How do you cover a surface that is partly greasy and partly polar? The target, a monoheme variant of cytochrome c, mixes methionines and aromatic rings with polar side chains and exposed backbone, spread over helices and loops. A binder has to bury the nonpolar parts while leaving polar groups with partners or water.

Target sequence: MSIQSLCKISVIAVSLAGLFMSQSANAGEGENVYKKYCQACHQPNGKGMQGVFPPLAGNTNIKDNPDYIAKTIINGKSGALTVNGTNYNGAMPPMGYLKDADIATLANYINTDLAGGSETITAEAVASLR

Starting minibinder: SLPEELTRIAKGARRYAREQGDPELEINAFGIARWVKLYPKLVARAPRDGEAARHAREVRAVILQHLRDFRRLARRKAAANQ

Backbone model:
Amino acid sequence: MSIQSLCKISVIAVSLAGLFMSQSANAGEGENVYKKYCQACHQPNGKGMQGVFPPLAGNTNIKDNPDYIAKTIINGKSGALTVNGTNYNGAMPPMGYLKDADIATLANYINTDLAGGSETITAEAVASLR
Amino acid sequence: SLPEELTRIAKGARRYAREQGDPELEINAFGIARWVKLYPKLVARAPRDGEAARHAREVRAVILQHLRDFRRLARRKAAANQ
């Protein structure tokens, strides 16, 4: 095995590591905000508790609706709600005290990492929803 | 009993969070209180309902983990205020 072959293998490995680091950094920001403000009710996995806390994981009401997620964070949500065929009747407190950047990061994490969507929202768009 | 103890602890966590005026502490104490409210209902059903018994064990584990996390968070907040 030549020295040039070892260098080529090393370059490929570095490129893959760089890609993973970028993805991990973005996931870390959303996950950190989620831990602070959402996890106590919706759980680390986003599954909540049937009949008590609606799931965010696989939630078809919120998937690819980051505007709706952001509005819900800002204003809270209360009353009757059906998620994936299960009924809920409770209250989620408003969290409009969060910064627009944190709300955007959180809505994107919930949509992409928990609900299975791909749409995103910007902090500027969050500001428009207030 | 354990349900009664957890209820007292959850009320204490909520009182502490309100006294601190810290939104992160408040939302986390609120979550604990909501889980704790569910627990006695599951314990009461558990002798005649195996699904309720399983849920009671799961909810207890969730509450205990959240209480550990809340105490850690409260300590971090207190240290930051020094």
């Amino acid at each position: 095995m030549s020295i040039q072959s070892l260098c080529k293998i090393s370059v490929i490995a570095v490129s893959l590591a760089g890609l993973f680091m970028s993805q991990s950094a973005n996931a870390g920001e959303g996950e950190n905000v989620y831990k602070k403000y959402c996890q106590a009710c919706h759980q680390p996995n986003g599954k909540g508790m049937q009949g008590v806390f609606p799931p965010l994981a696989g939630n078809t009401n919120i998937k690819d609706n980051p505007d709706y997620i952001a509005k819900t964070i800002i204003n809270g949500k209360s009353g009757a709600l059906t998620v994936n065929g299960t009924n809920y009747n409770g209250a989620m407190p408003p969290m409009g005290y969060l910064k627009d950047a944190d709300i955007a990061t959180l809505a994107n994490y919930i949509n992409t990492d928990l609900a299975g969507g791909s749409e995103t929202i910007t902090a500027e768009a969050v500001a428009s929803l207030r | 009993s354990l349900p009664e103890e957890l209820t007292r602890i959850a009320k204490g966590a909520r009182r502490y969070a309100r006294e601190q005026g810290d939104p992160e502490l408040e939302i986390n104490a609120f979550g604990i209180a909501r889980w704790v409210k569910l627990y006695p209902k599951l314990v009461a059903r558990a002798p005649r309902d195996g699904e309720a018994a399983r849920h009671a064990r799961e909810v207890r584990a969730v509450i205990l983990q959240h209480l550990r996390d809340f105490r850690r968070l409260a300590r971090r907040k207190a240290a930051a205020n020094q």

All structures and outcomes here are computed predictions, untested by experiment.

At the start, the binder's second helix supplies most of the contacts, joined by H66 from the third. Each mutant is built on and compared with the incumbent, the best design so far. Every edit is to the binder.

## Four edits in the second helix

What do N28Y, G31Y, R34V and W35V do together? N28 hydrogen-bonds to the backbone of target K36, and G31 grazes target A40, C41 and F53. R34 and W35 both lie against target F53 and bond to the target backbone, at A91 and A40 respectively. W35 also meets target Q43 and M49.

The modelled interface deteriorates sharply, and the mutant has no reliable placement. A tyrosine may not fit where glycine sat, and valines lack the old side chains' reach, but no one edit can be blamed.

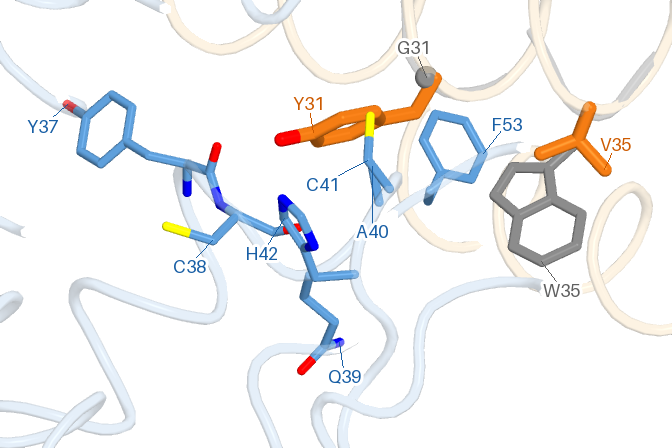
W35V and G31Y overlaid on the earlier pose near target A40, C41 and F53, with old side chains gray, new ones orange and target residues blue. Each close-up shows one of several predicted models, with close polar atoms joined by dashes; a bond that most other predictions lack is treated as absent in the text.

## Histidine at 28

What if N28H alone replaces the asparagine that bonds to the backbone of target K36?

The modelled interface deteriorates, leaving the binder's position uncertain. Histidine may reproduce the amide's hydrogen-bond geometry poorly in this design, though there is no dependable structure to confirm it.

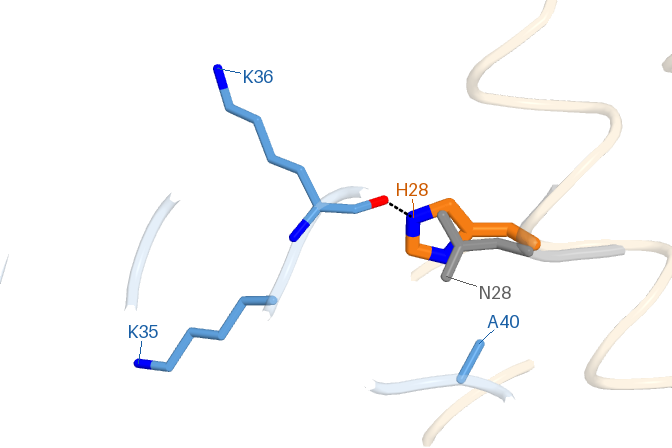
N28H beside target K35, K36 and A40.

## Isoleucine at 58

Does E58I matter, given that this third-helix glutamate makes no lasting contact with the target?

It does: the modelled interface deteriorates severely, and no convincing pose emerges. The contacts do not explain why.

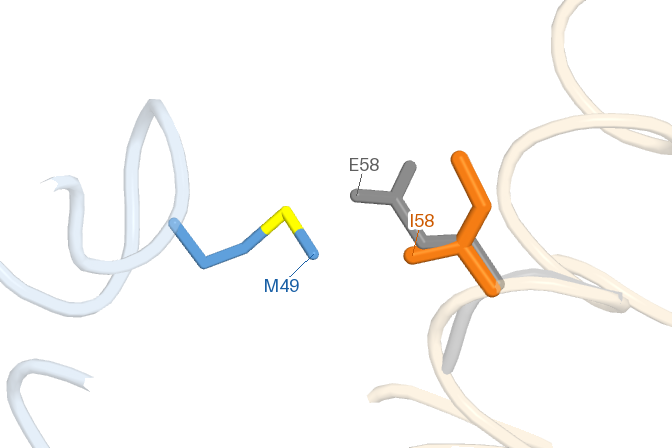
E58I overlaid on the earlier pose near target M49.

## Phenylalanines at 27 and 31

How does the binder fare with I27F, G31F and R34V? I27 nestles against target Y37, P93 and M95, G31 skims target A40, C41 and F53, and R34 rests on target F53 while bonding to the A91 backbone.

A large deterioration of the modelled interface follows, with no trustworthy pose. The rings may crowd the helix off the target. However, this mutant and the first both combine a ring at 31 with R34V, so those explanations cannot be separated.

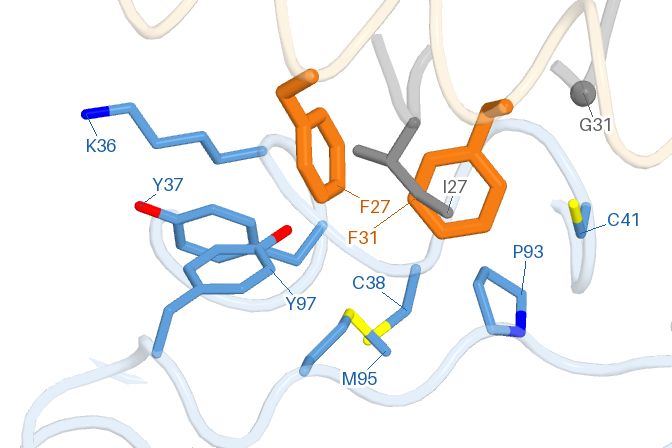
I27F and G31F among target Y37, C41, P93 and M95.

## Arginine at 55

What comes of H55R, at a third-helix histidine with no steady partner on the target?

The modelled interface improves, and this mutant becomes the incumbent. R55 lies against target M49 and hydrogen-bonds to the backbone of target Q50. Arginine probably suits this loop because its long stalk can cover methionine while its tip donates to a carbonyl.

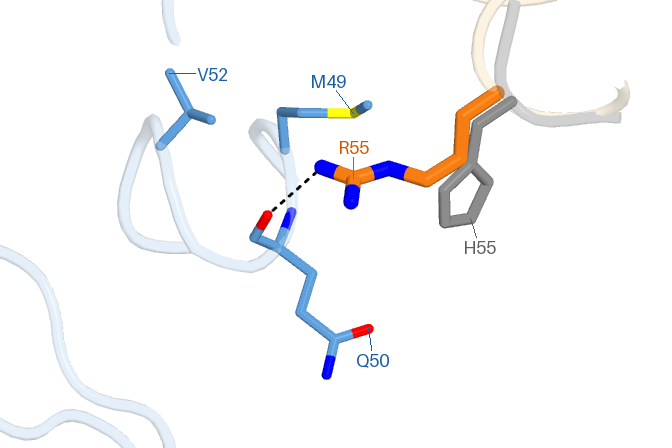
H55R beside target M49, Q50 and V52.

## Phenylalanine at 35

What does W35F change? The tryptophan covers target Q43, M49 and F53, and now hydrogen-bonds to both Q43 and the A40 backbone.

The modelled interface holds about level, so the incumbent stays. F35 keeps the packing without the hydrogen bonds. Binder H66 picks up a bond to target Q43, while binder L38 loses target M49. An aromatic face seems to matter more here than the indole's donor.

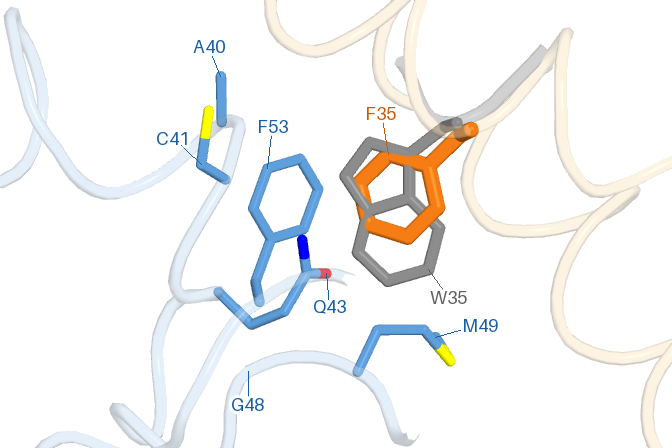
W35F near target A40, Q43, M49 and F53.

## Edits at 28, 30, 38 and 55

What happens with N28E, F30P, L38H and R55M? N28 and R55 bond to the target backbone at K36 and Q50. F30 covers target P93, L38 touches target M49 and V52, and R55 also meets M49.

The modelled interface deteriorates drastically, and the binder finds no clear position. Proline is a natural suspect because it disrupts helices, but the other edits also remove groups that touched the target.

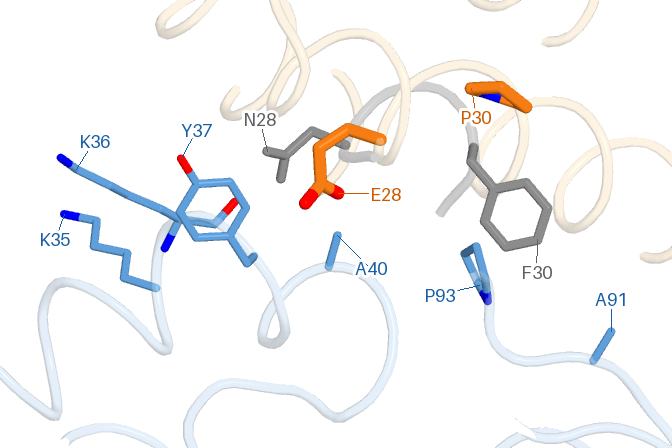
N28E and F30P overlaid on the earlier pose near target K36, Y37 and P93.

## Lysine at 38

How does L38K affect a leucine's packing against target M49 and V52?

There is little change in the modelled interface, and the edit is not kept. K38 touches the same residues, presumably using its hydrocarbon stalk while its charge stays in water.

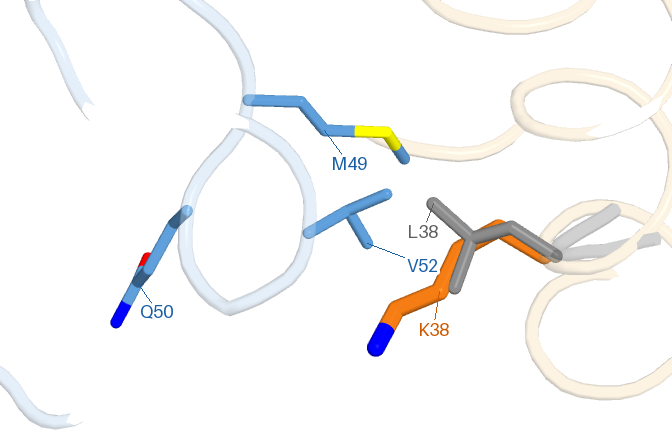
L38K beside target M49, Q50 and V52.

## Edits at 31, 35 and 68

What about G31A, W35F and R68K together? G31 only brushes target A40 and C41. W35 packs against target Q43, M49 and F53 and bonds to Q43 and the A40 backbone, while R68 has no regular target contact.

This time the modelled interface improves, and all three edits carry forward. A31 sits against target A40 and C41, F35 covers target M49 and F53, and K68 stays clear. Binder F30 gains target C41 and binder R34 gains target V52, though binder L38 loses M49. Since W35F alone changed little, alanine is the likeliest contributor, filling a small gap and favoring a helix, but it is not tested alone.

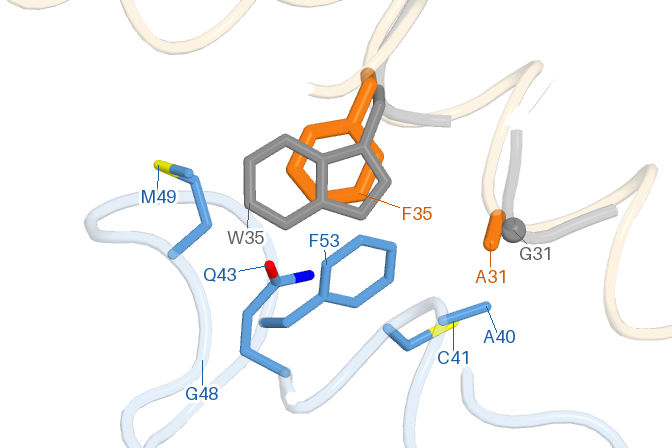
W35F and G31A near target A40, C41, M49 and F53.

## Edits at 24, 31, 38 and 55

How do E24M, A31Q, L38A and R55K play out? E24 leans on target K36 and Y37, A31 on target A40 and C41, and L38 on target V52. R55 touches target Q50 and bonds to its backbone.

The modelled interface deteriorates badly, with no credible pose. Glutamine may be too large for position 31, as the rings may have been, but the accompanying edits leave that unproven.

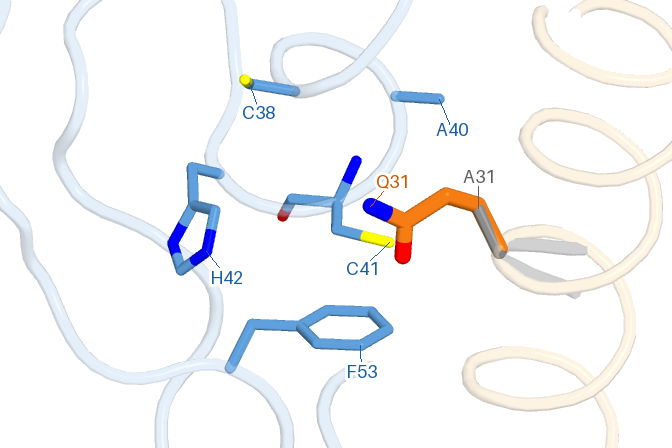
A31Q overlaid on the earlier pose near target A40, C41 and F53.

## Edits across three helices

What results from A13V, L38K, R60L and V62T? A13 and R60 have no persistent target contacts, L38 rests on target V52, and V62 just reaches target Q43.

The modelled interface improves, making this the new incumbent, and the binder shifts on the target. K38 retains target V52, T62 meets target M49, V13 brushes target M1, and L60 has no steady partner. Binder F30, F35 and E58 gain target F53, V52 and M49 respectively, while binder R34 gives up packing against V52. Fuller coverage of this nonpolar loop may explain the gain, which cannot be assigned to one edit.

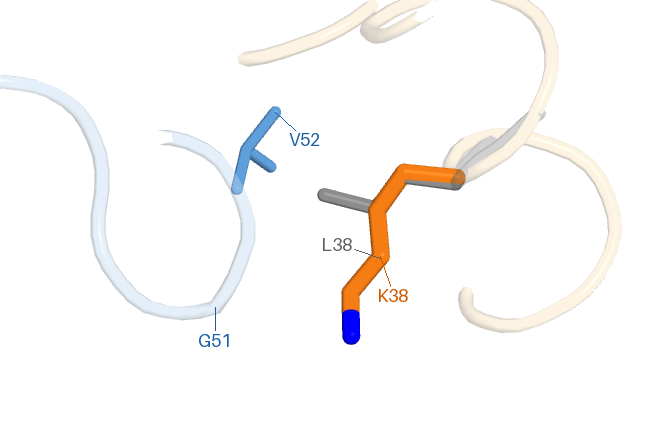
L38K near target G51 and V52, with the old binder overlaid on the new pose.

## Isoleucine at 38

What does K38I do where lysine lies against target V52?

The modelled interface deteriorates, and the pose moves. I38 makes no lasting contact. Binder F30 loses target F53, binder F35 loses target V52, and binder R34 loses its bond to the target's A91 backbone. Leucine and lysine have both reached V52, so the trouble is probably shape: isoleucine branches right next to the backbone.

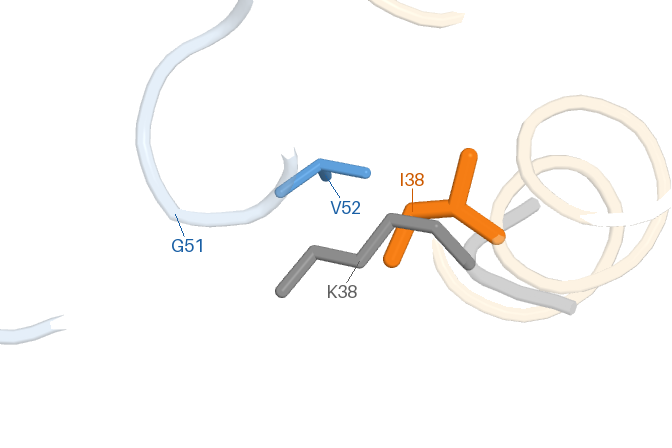
K38I beside target G51 and V52.

## Edits at 28, 67 and 72

How do N28D, L67R and R72L fare? N28 now only grazes target K36 and A40, L67 packs against target I9, and R72 has no steady target contact.

The modelled interface deteriorates steeply, without a dependable pose. Arginine brings charge into a greasy contact, and aspartate cannot donate to a backbone carbonyl. Either could contribute.

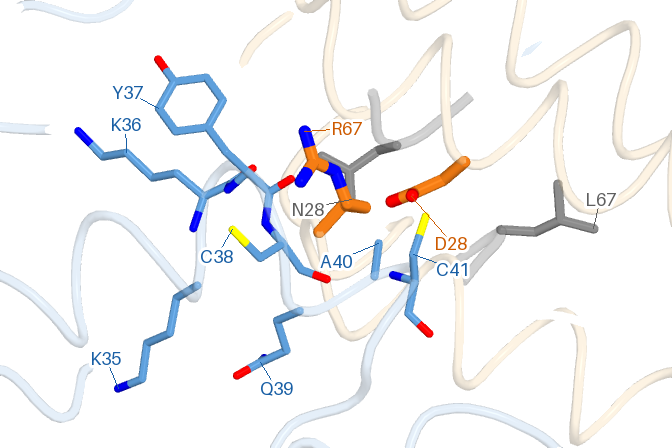
L67R and N28D overlaid on the earlier pose, with target K36, Y37 and A40 among the residues drawn.

## Tyrosine at 28

What does N28Y do alone, replacing an asparagine in light contact with target K36 and A40?

The modelled interface is essentially unchanged, and N28 stays. Y28 settles against target A40 while binder I27 loses target P93, perhaps an even trade. A ring therefore fits here, unlike what N28H might suggest, possibly because this incumbent no longer relies on the asparagine's hydrogen bond.

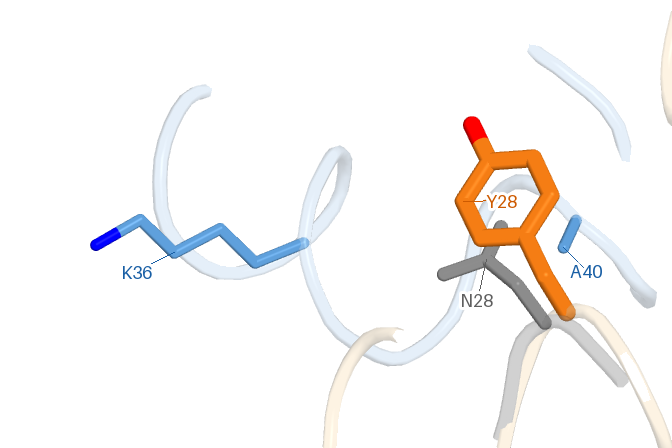
N28Y beside target K36 and A40.

## Edits at 9, 31 and 34

What follows from I9S, A31G and R34T? Binder I9 lightly touches the target's M1 and I9, and A31 packs against target A40 and C41. R34 lies on target F53 and bonds to the backbone of target V52 and A91.

The modelled interface deteriorates greatly. S9 has no lasting contact, G31 merely skims target C41 and F53, and T34 keeps F53 but neither hydrogen bond. Binder E24 regains target Y37 and binder N28 bonds to the target's K36 backbone again, without making up the loss. Weaker anchoring at 31 and 34 is a plausible cause.

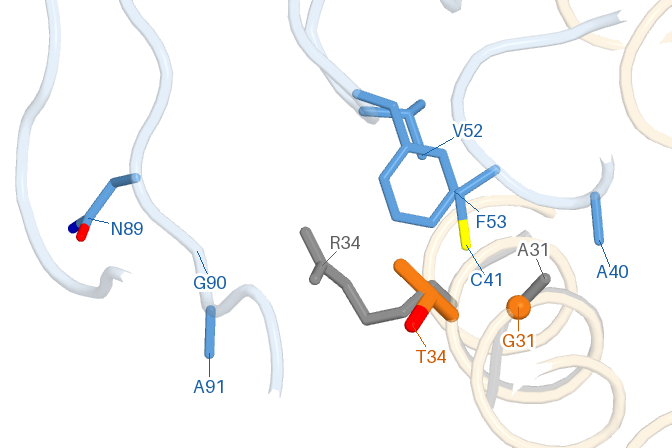
R34T and A31G near target A40, C41, V52, F53 and A91.

## Edits at 19, 24, 58 and 71

What is the effect of E19L, E24Q, E58A and R71K? E19 has no regular partner, while E24, E58 and R71 touch target K36, M49 and C7 respectively.

A large deterioration of the modelled interface comes with a shifted pose. Q24 still meets target K36, but L19, A58 and K71 have no steady contacts. Losing the third helix's hold on M49 and C7 may be responsible, as may removing a negative charge beside K36.

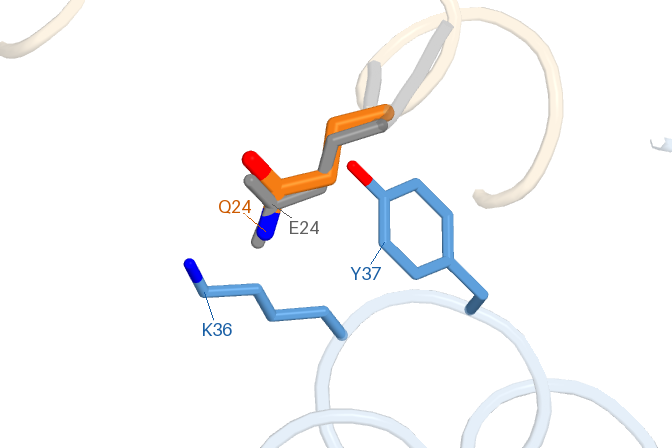
E24Q beside target K36 and Y37.

## Tyrosine at 13

What does V13Y do to a first-helix valine that just brushes target M1?

The modelled interface stays much the same, and the incumbent stands. Y13 makes no lasting contact, suggesting that this position contributes little.

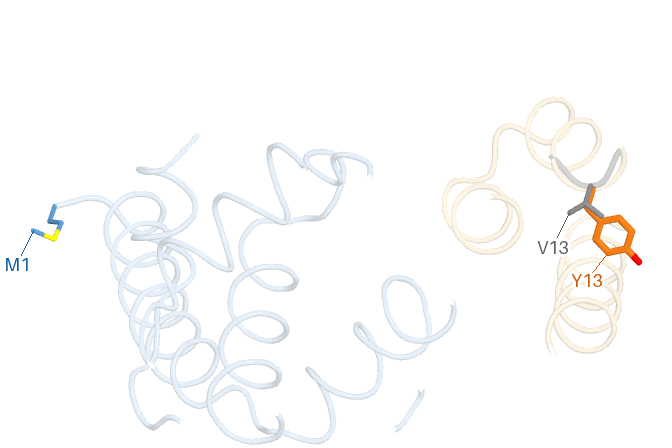
V13Y near target M1.

## What the target wants

The best design carries A13V, G31A, W35F, L38K, H55R, R60L, V62T and R68K. Its predicted interface is confident and greatly improved over the start.

Final sequence: SLPEELTRIAKGVRRYAREQGDPELEINAFAIARFVKKYPKLVARAPRDGEAARRAREVLATILQHLKDFRRLARRKAAANQ

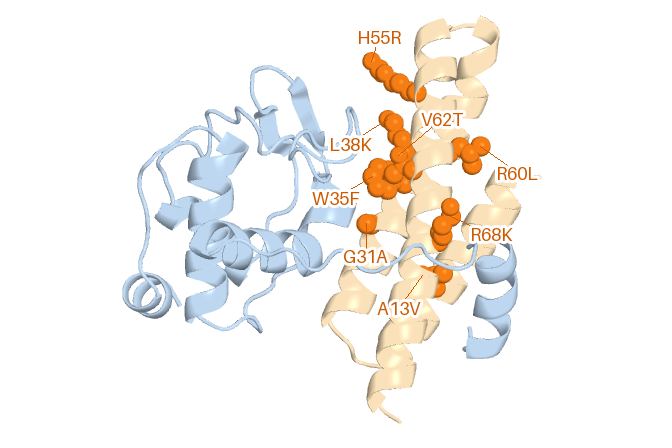
The final complex, with the target pale blue, the binder pale orange and side chains that differ from the start as orange spheres.

The predictions favor a second helix with a nonpolar face: I27 against target Y37, P93 and M95, F30 against target C41, F53 and P93, and a small alanine at 31 against target A40 and C41. Position 35 takes an aromatic ring over target M49 and F53. At 38, leucine or lysine can reach target V52.

They also favor long or polar side chains that meet the target backbone: R34 bonding to V52 and A91, H66 to A40, and R55 reaching Q50. Binder E58 and T62 cover target M49, and binder E24 lies against target K36. Binder Y16, L67, F70 and R71 extend the interface to target I3, I9, L6 and C7, though none is tested alone.

Single edits argue against isoleucine at 38 or 58 and, in the starting design, histidine at 28. With less certainty, because the edits come in groups, the predictions also disfavor anything larger than alanine at 31, a short side chain at 34, proline at 30 and charge at 67.